Edits to a minibinder against Clostridium desulfoferrodoxin

Target, desulfoferrodoxin from Clostridium: MNNDLSIYVSKNSGTAVLLLQGNGTDLTCGSEPMAKIVANTTDAAQEKHVPHITKNGNNIDVSVGSVEHPMTPEHFIEWIILVSGDRLEMAKLTPDMKPRAQFHNVTSGTVYAYCNLHSLWKADI

Starting minibinder: GPDRDVTVEVRRNADGSPSPDPTGLRLVRREARVLPDGQVQWTFTFERVPDANAANILAIVIRR

Predicted complex (target, then binder):
């Protein structure tokens, strides 16, 4: 599966976007070019960040990660995102939740997790 | 609600004209799902709009 999405961030504002289409070198925040962050490139614990995916019939259960990530206001998983073909599904998380999601009727694709401190991580289904 | 936290940004064609099609993504469903532990998951489902202008830049704001 080749659903390689990237995040772009403004270092001045902290604004982060997930680029779905177009050339990321054209992205700016104000006059500042946005910096690309590629999934799975941050130097942090892989076992807490790489999505752990379990198939459950026609669905998938996702936890982030195989070891549960912290969920505090200062350090948490903000999003769990499924990309499957032309379908994009986004689960919004808050610190009072556990870092998990379920996606229905999917057998292939890529799951991303976005951590507010340690950026983007991914795993294929 | 949680749906106000999802923003799709569209940049226009290079000549500044608006695209006649929508953003290239359409929000097709917003749903709540109760997970086995009782946690409620809000899921936003988008699909690519056929024949959307490929020159558009599409991004979702995940943090402001």
């Amino acid at each position: 599966m080749n659903n390689d999405l990237s995040i772009y961030v403004s270092k001045n504002s902290g604004t982060a976007v997930l680029l779905l289409q177009g050339n990321g070198t054209d992205l700016t925040c104000g006059s500042e070019p946005m910096a690309k962050i590629v999934a799975n490139t941050t130097d942090a614990a892989q076992e807490k960040h790489v999505p752990h995916i379990t198939k459950n019939g026609n669905n998938i259960d996702v936890s982030v990660g195989s070891v549960e990530h912290p969920m505090t206001p200062e350090h948490f998983i903000e999003w769990i995102i499924l990309v499957s073909g032309d379908r994009l599904e986004m689960a919004k998380l808050t610190p009072d939740m556990k870092p998990r999601a379920q996606f229905h009727n999917v057998t292939s694709g890529t799951v991303y997790a976005y951590c507010n401190l340690h950026s983007l991580w991914k795993a294929d289904i | 609600g949680p749906d106000r936290d999802v923003t799709v940004e569209v940049r226009r064609n290079a000549d500044g004209s608006p695209s006649p099609d929508p953003t290239g993504l359409r929000l097709v469903r917003r749903e709540a799902r109760v997970l086995p532990d009782g946690q409620v998951q809000w899921t936003f489902t988008f699909e690519r709009v056929p024949d959307a202008n490929a020159a558009n830049i599409l991004a979702i704001v995940i943090r402001r």

All structures and binding effects described here were computed, not measured.

Round 1. Against the target, L35I/I57M/I60L made for an essentially unchanged binder in the prediction. I35 kept its packing on target R100 and added A101 and Q102, while M57 left target D26 for L19 and L27. On strand 4, L60 retained the backbone hydrogen bond to target L18 but packed on L18 and L88 instead of L20 and M90. These hydrophobic exchanges apparently rearranged contacts without net benefit and were not kept.

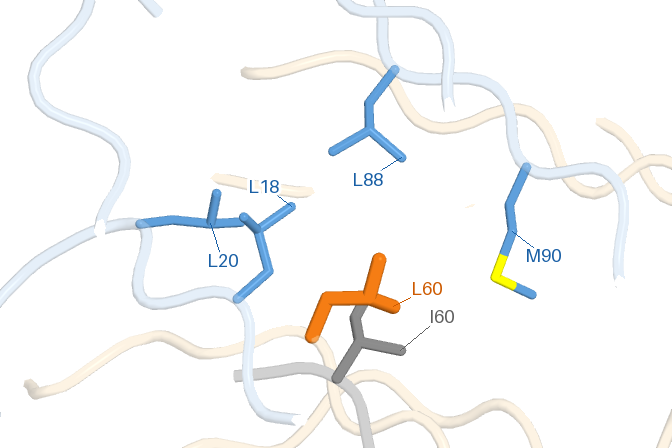
I60L with target L18, L20, L88 and M90; close-ups show the old side chain in gray, the new one in orange and target residues in blue. Here and below, any dashes link polar atoms that lie close in one sampled model; the text follows the consensus of the predictions, so the two can differ.

Round 2. Upon D5R/D37V/R48Y, the complex was predicted to form less readily. Binder D37 and R48 had made salt bridges with target R100 and D86, respectively, whereas D5 had only grazed the target. Uncharged replacements could not preserve that pairing, but no reliable pose emerged and the responsible edit was unclear.

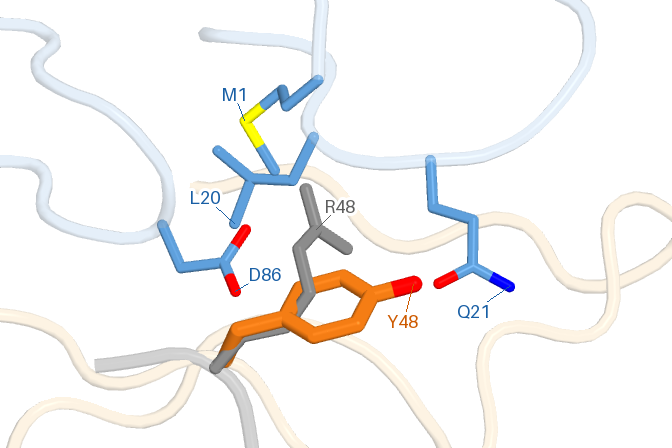
R48Y with target M1, L20, Q21 and D86.

Round 3. The bottom line on R48M was that modelled binding was largely unaffected. This strand 3 position lost its salt bridge to target D86 but kept the backbone hydrogen bond, and the methionine packed on target L20, D86, R87 and L88. In this pose, packing by a flexible nonpolar chain seemed able to replace the charge. The starting sequence remained the working design.

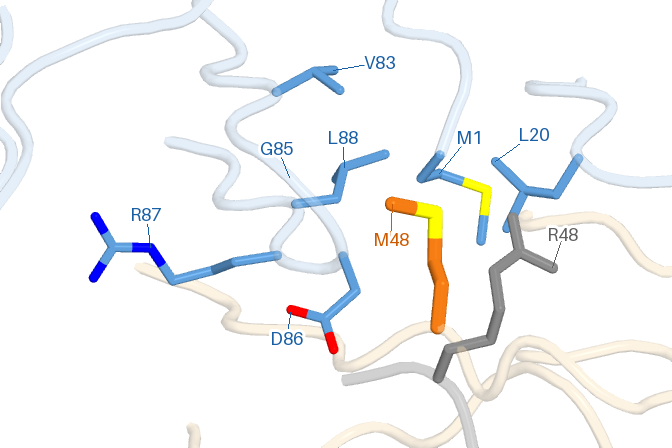
R48M with target M1, L20, V83, G85, D86, R87 and L88.

Round 4. Adding I60R to the binder was expected to weaken binding. The isoleucine had rested on target L20 and M90, and the variant could not be placed with confidence. Burying a charge among these nonpolar side chains was probably unfavorable.

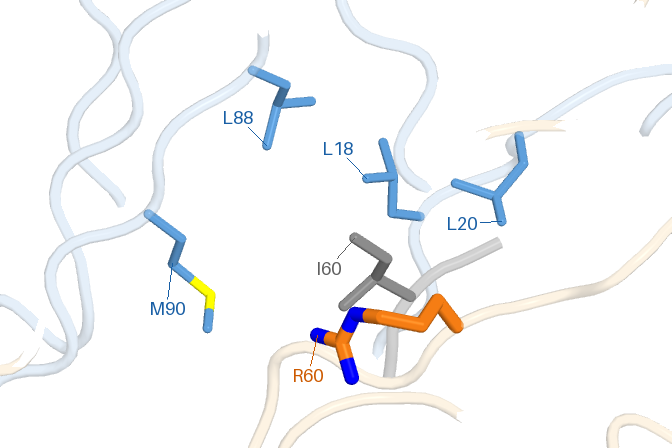
I60R with target L18, L20, L88 and M90.

Round 5. For T43L/L58M/R64M, the predicted outcome was a loss of affinity. Binder T43 had packed on target E89, L58 had packed and made backbone hydrogen bonds with target L20 and Q21, and R64 had scarcely reached target T15. Without a dependable pose for the variant, the loss could not be traced to any one edit.

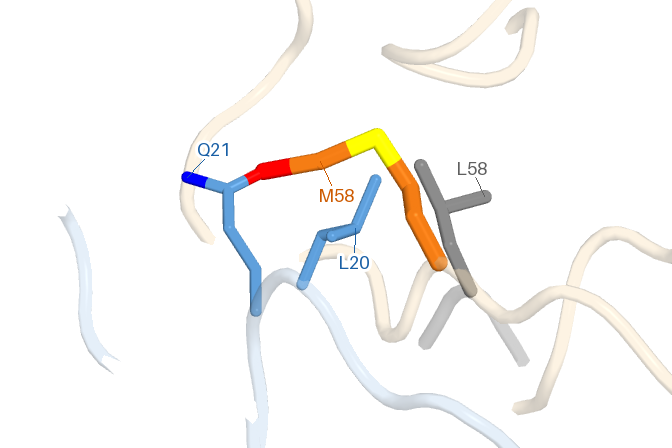
L58M with target L20 and Q21.

Round 6. Q39R/F46S/R64T made for a worse predicted binder. On strand 3, Q39 had packed on target M97 and hydrogen-bonded to the K98 backbone, while F46 had covered target L88 and M90. Serine offers little of that nonpolar surface, which may have mattered, although the pose was uncertain and the edits were not separated.

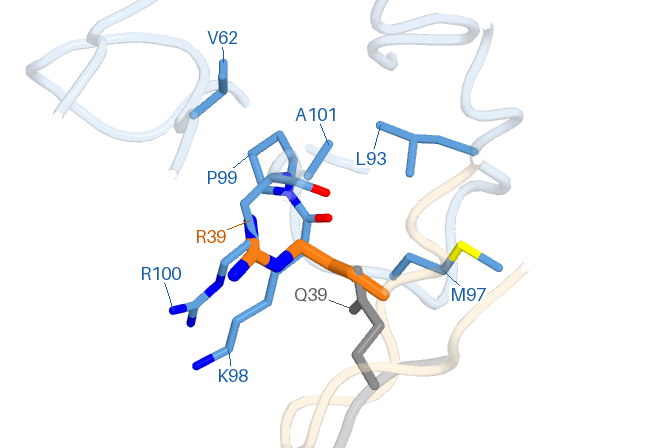
Q39R, with the variant laid onto the earlier design's pose, beside target V62, L93, M97, K98, P99, R100 and A101.

Round 7. Upon V40M/F46Y/I60M, the modelled complex formed about as readily as before. Binder position 40 stayed marginal to target M97. Y46 kept its backbone bond and packing with target L88 but lost M90, and M60 kept its backbone bond to target L18 but lost the packing on L20 and M90. Preserved strand pairing may explain the tolerance. The edits were not adopted.

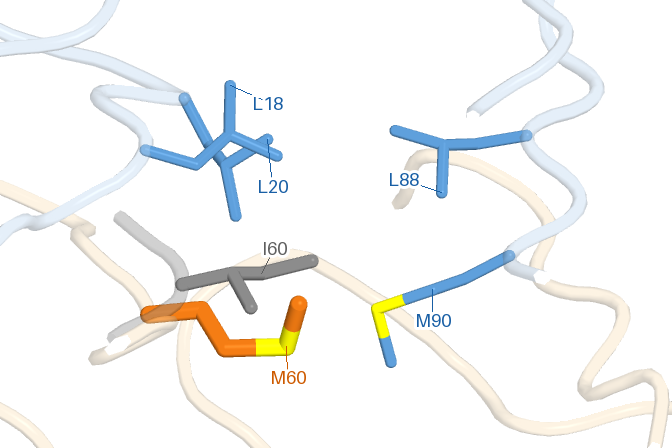
I60M with target L18, L20, L88 and M90.

Round 8. The bottom line on V6R/R48Y/I62R was poorer predicted binding. Binder V6 had packed on target W79, and I62 on target I7, A16, V17, W79 and Y114. Arginines plausibly suited this hydrophobic surface badly, but R48Y also removed the charge opposite target D86, and no trustworthy pose was available to distinguish these effects.

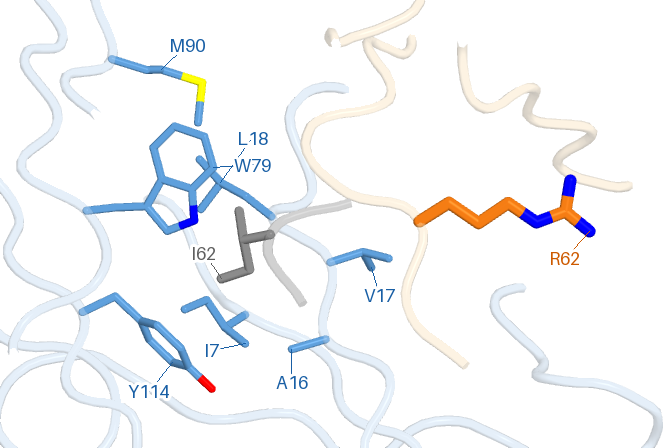
I62R, with the variant laid onto the earlier design's pose, beside target I7, A16, V17, L18, W79, M90 and Y114.

Round 9. Adding W42Y was expected to make binding much tighter. The tryptophan on strand 3 had only brushed target M90, A91 and K92, whereas the tyrosine packed on M90 and K92 and formed a backbone hydrogen bond with M90. The pose shifted, with position 42 taking the backbone partner that binder F44 had held at the start, and binder V6 moving from target W79 to M90. The smaller ring may have let the strand settle in a better register. This variant became the working design.

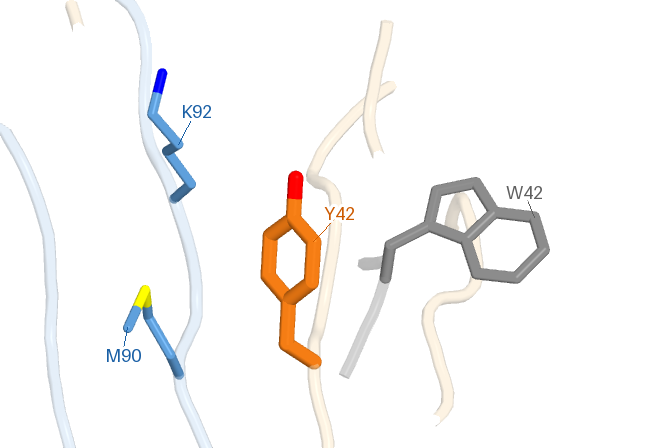
W42Y, with the old binder laid onto the new pose, beside target M90 and K92.

Round 10. For G16N/T45D/A59V, the predicted outcome was a gain of affinity. In a binder loop where glycine had made no steady contact, N16 hydrogen-bonded to the backbone of target D26 and packed on L27. D45 formed a salt bridge with target R87, where threonine had hardly touched the target. V59 extended the alanine's packing on target L19 to V17. Each offered a plausible benefit, though none was tested alone, and all were carried forward.

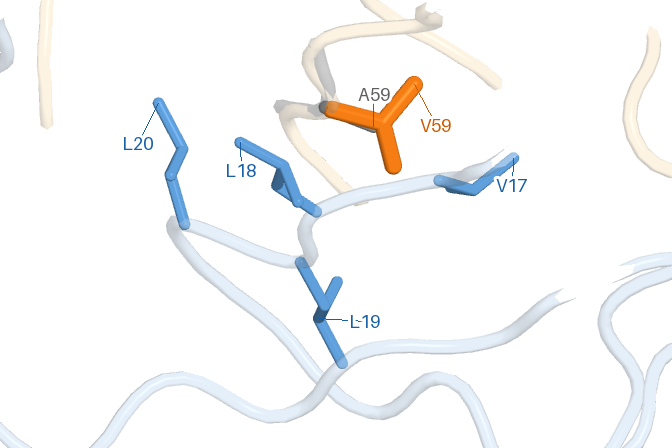
A59V with target V17, L18, L19 and L20.

Round 11. Against the target, N13A/G24A/A32V made for a better predicted binder. A24 packed on target Q21, which the loop glycine had only skimmed. However, A13 gave up a hydrogen bond to the backbone of target N23, and position 32 had no steady target contact before or after. The contacts explained little of the gain, which might partly reflect a firmer binder fold. All three edits joined the working design.

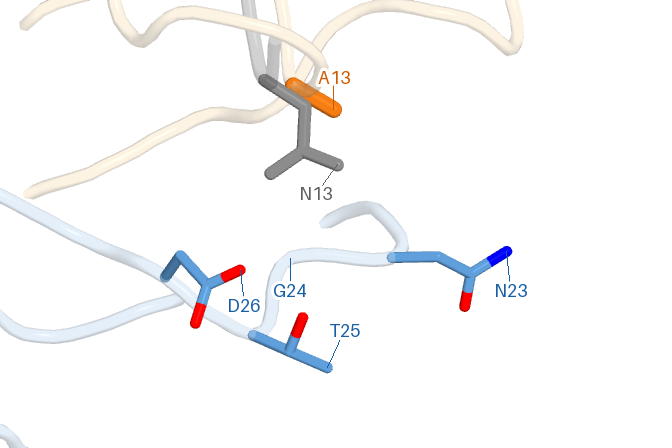
N13A with target N23, G24, T25 and D26.

Round 12. Upon N16A/F46W/R48I, the complex was predicted to form less readily. A16 lost the hydrogen bonds to the target D26 and T28 backbone and the packing on L27. I48 lost both a hydrogen bond to target Q21 and the D86 salt bridge. W46 kept its backbone bond to target D86 and its packing on M1 and L20, but no longer packed on D86. The missing polar contacts were a likely cause, and the edits were dropped.

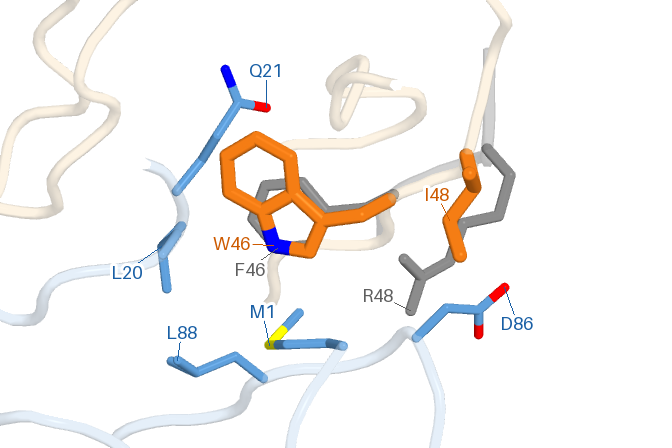
F46W and R48I with target M1, L20, Q21, D86 and L88.

Round 13. The bottom line on R48N was poorer modelled binding. Arginine had linked target Q21 and D86, whereas the shorter, neutral asparagine made only glancing contact with D86. Together with the tolerance of methionine in the earlier pose, this suggested that reach mattered at position 48, possibly along with charge. R48 was retained.

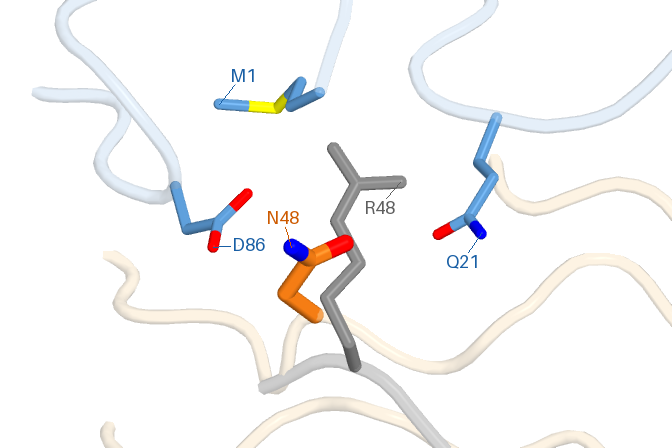
R48N with target M1, Q21 and D86.

Round 14. Adding Q41R was expected to leave binding much the same. On strand 3, arginine preserved the glutamine's packing on target A91 and hydrogen bond to the Q102 backbone, and added a salt bridge to E89 and packing on F103. The cost of desolvating and ordering a long charged side chain may have offset these additions. The working design kept Q41.

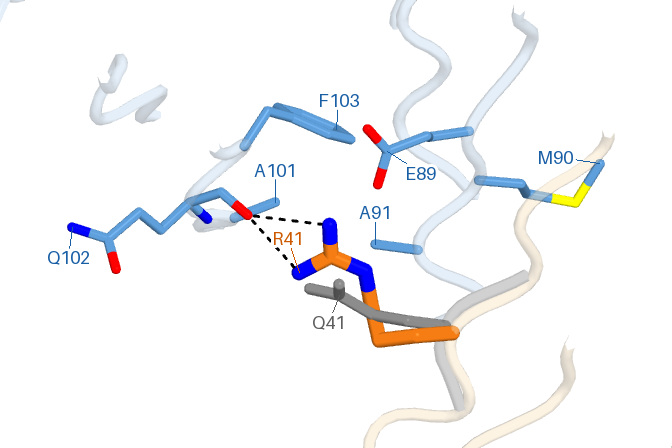
Q41R with target E89, M90, A91, A101, Q102 and F103.

Round 15. For D45I/I60F/I62T, the predicted outcome was a large loss of affinity. The pose shifted, and I45 packed on target E89 where aspartate had lain against R87. F60 lost the backbone bond to target L18 and moved from L20 and L88 to T15 and V17. T62 kept its hold on target A16 and hydrogen-bonded to E78 and W79, but no longer packed on L18, W79, M90 or K92. Strand 4 appeared to have lost its hydrophobic seat, and the edits were discarded.

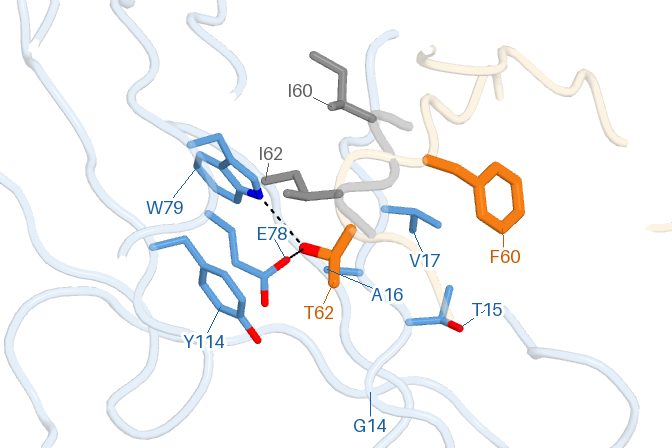
I62T and I60F, with the old binder laid onto the new pose, beside target G14, T15, A16, V17, E78, W79 and Y114.

Round 16. V40Q/I60F/I62D made for a far worse predicted binder. Q40 preserved the backbone bond to target K92. F60 again lost its pairing with target L18, this time packing on V17 and C29. D62 exchanged the isoleucine's packing and its backbone bond to target A16 for hydrogen bonds with T15 and K92. A bulky ring at 60 and a polar group at 62 were again the suspects, but their effects were never separated.

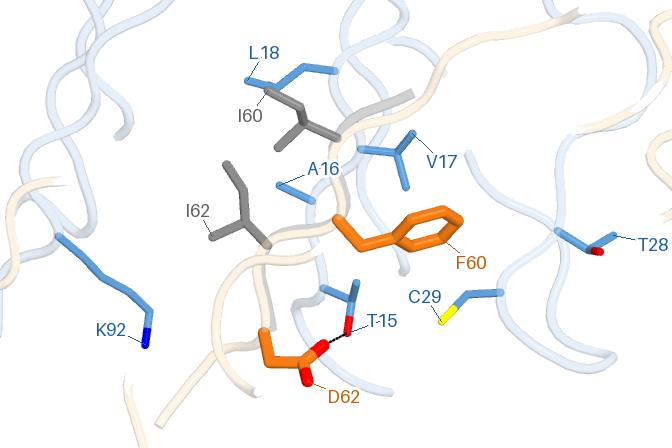
I62D and I60F with target T15, A16, V17, L18, T28, C29 and K92.

Round 17. Upon I62V, the modelled complex formed about as readily as before. Valine kept the backbone bond to target A16 and the packing on M90 and K92, while losing packing on A16, L18 and W79. A smaller branched hydrophobe therefore seemed sufficient, though it offered no advantage, and I62 stayed.

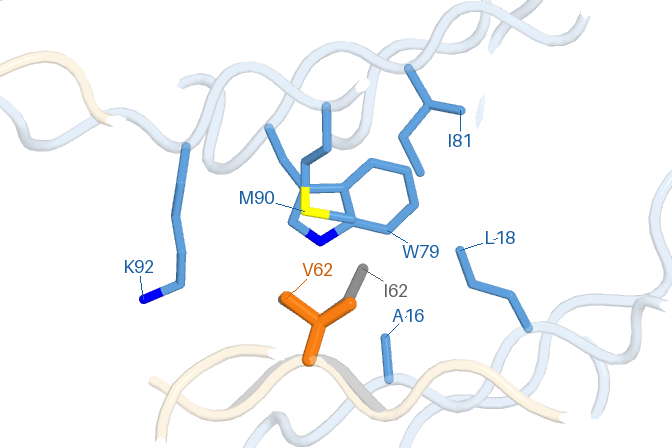
I62V with target A16, L18, W79, I81, M90 and K92.

Round 18. The bottom line on Q39M/N56G/L58P was poorer predicted binding. M39 still packed on target A91, L93 and M97 but lost the hydrogen bond to the R100 backbone. G56 lost only faint contact with the target. P58, which lacks an amide hydrogen, kept a backbone bond to target L20 but lost the one to Q21 and the packing on L20. Either lost hydrogen bond could have contributed, and the edits were not kept.

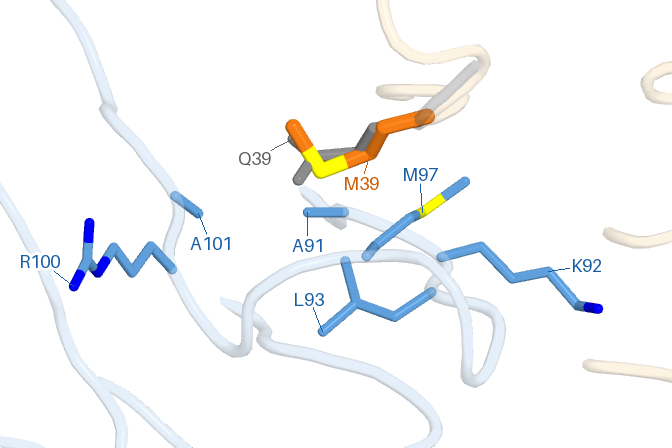
Q39M with target A91, K92, L93, M97, R100 and A101.

The best design overall was that of round 11, carrying N13A/G16N/G24A/A32V/W42Y/T45D/A59V. It was predicted to bind far better than the start, with a confidently modelled interface.

Final minibinder: GPDRDVTVEVRRAADNSPSPDPTALRLVRREVRVLPDGQVQYTFDFERVPDANAANILVIVIRR

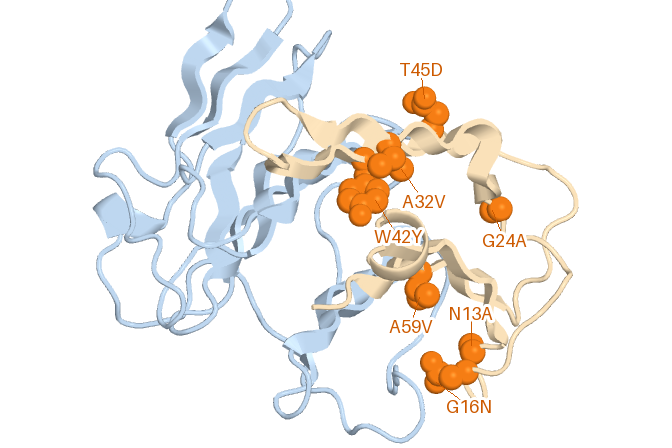
The whole final complex, with the target in pale blue, the binder in pale orange and side chains that differ from the start as orange spheres.

Taken together, the predictions favored a binder that paired backbone to backbone with two target strands. Binder positions 40, 42, 44 and 46 ran along target K92, M90, L88 and D86, and positions 58, 60 and 62 along target Q21/L20, L18 and A16. Tyrosine rather than tryptophan at 42 was the clearest single gain. Aliphatic side chains suited 58, 60 and 62, over the nonpolar surface of target L18, L20, W79, L88 and M90, with valine also tolerated at 62. At the margins, the models favored a long side chain at 48, with arginine reaching target Q21 and D86. The hydrogen bond donors N16 and Q39, along with A24, D45 and V59, also fitted, although none was tested alone.

The predictions argued against arginine at 60 and asparagine at 48. With less certainty, because the edits came in groups, they disfavored phenylalanine at 60, polar or charged residues at 62, serine at 46 and proline at 58. An added salt bridge from position 41 brought no predicted benefit.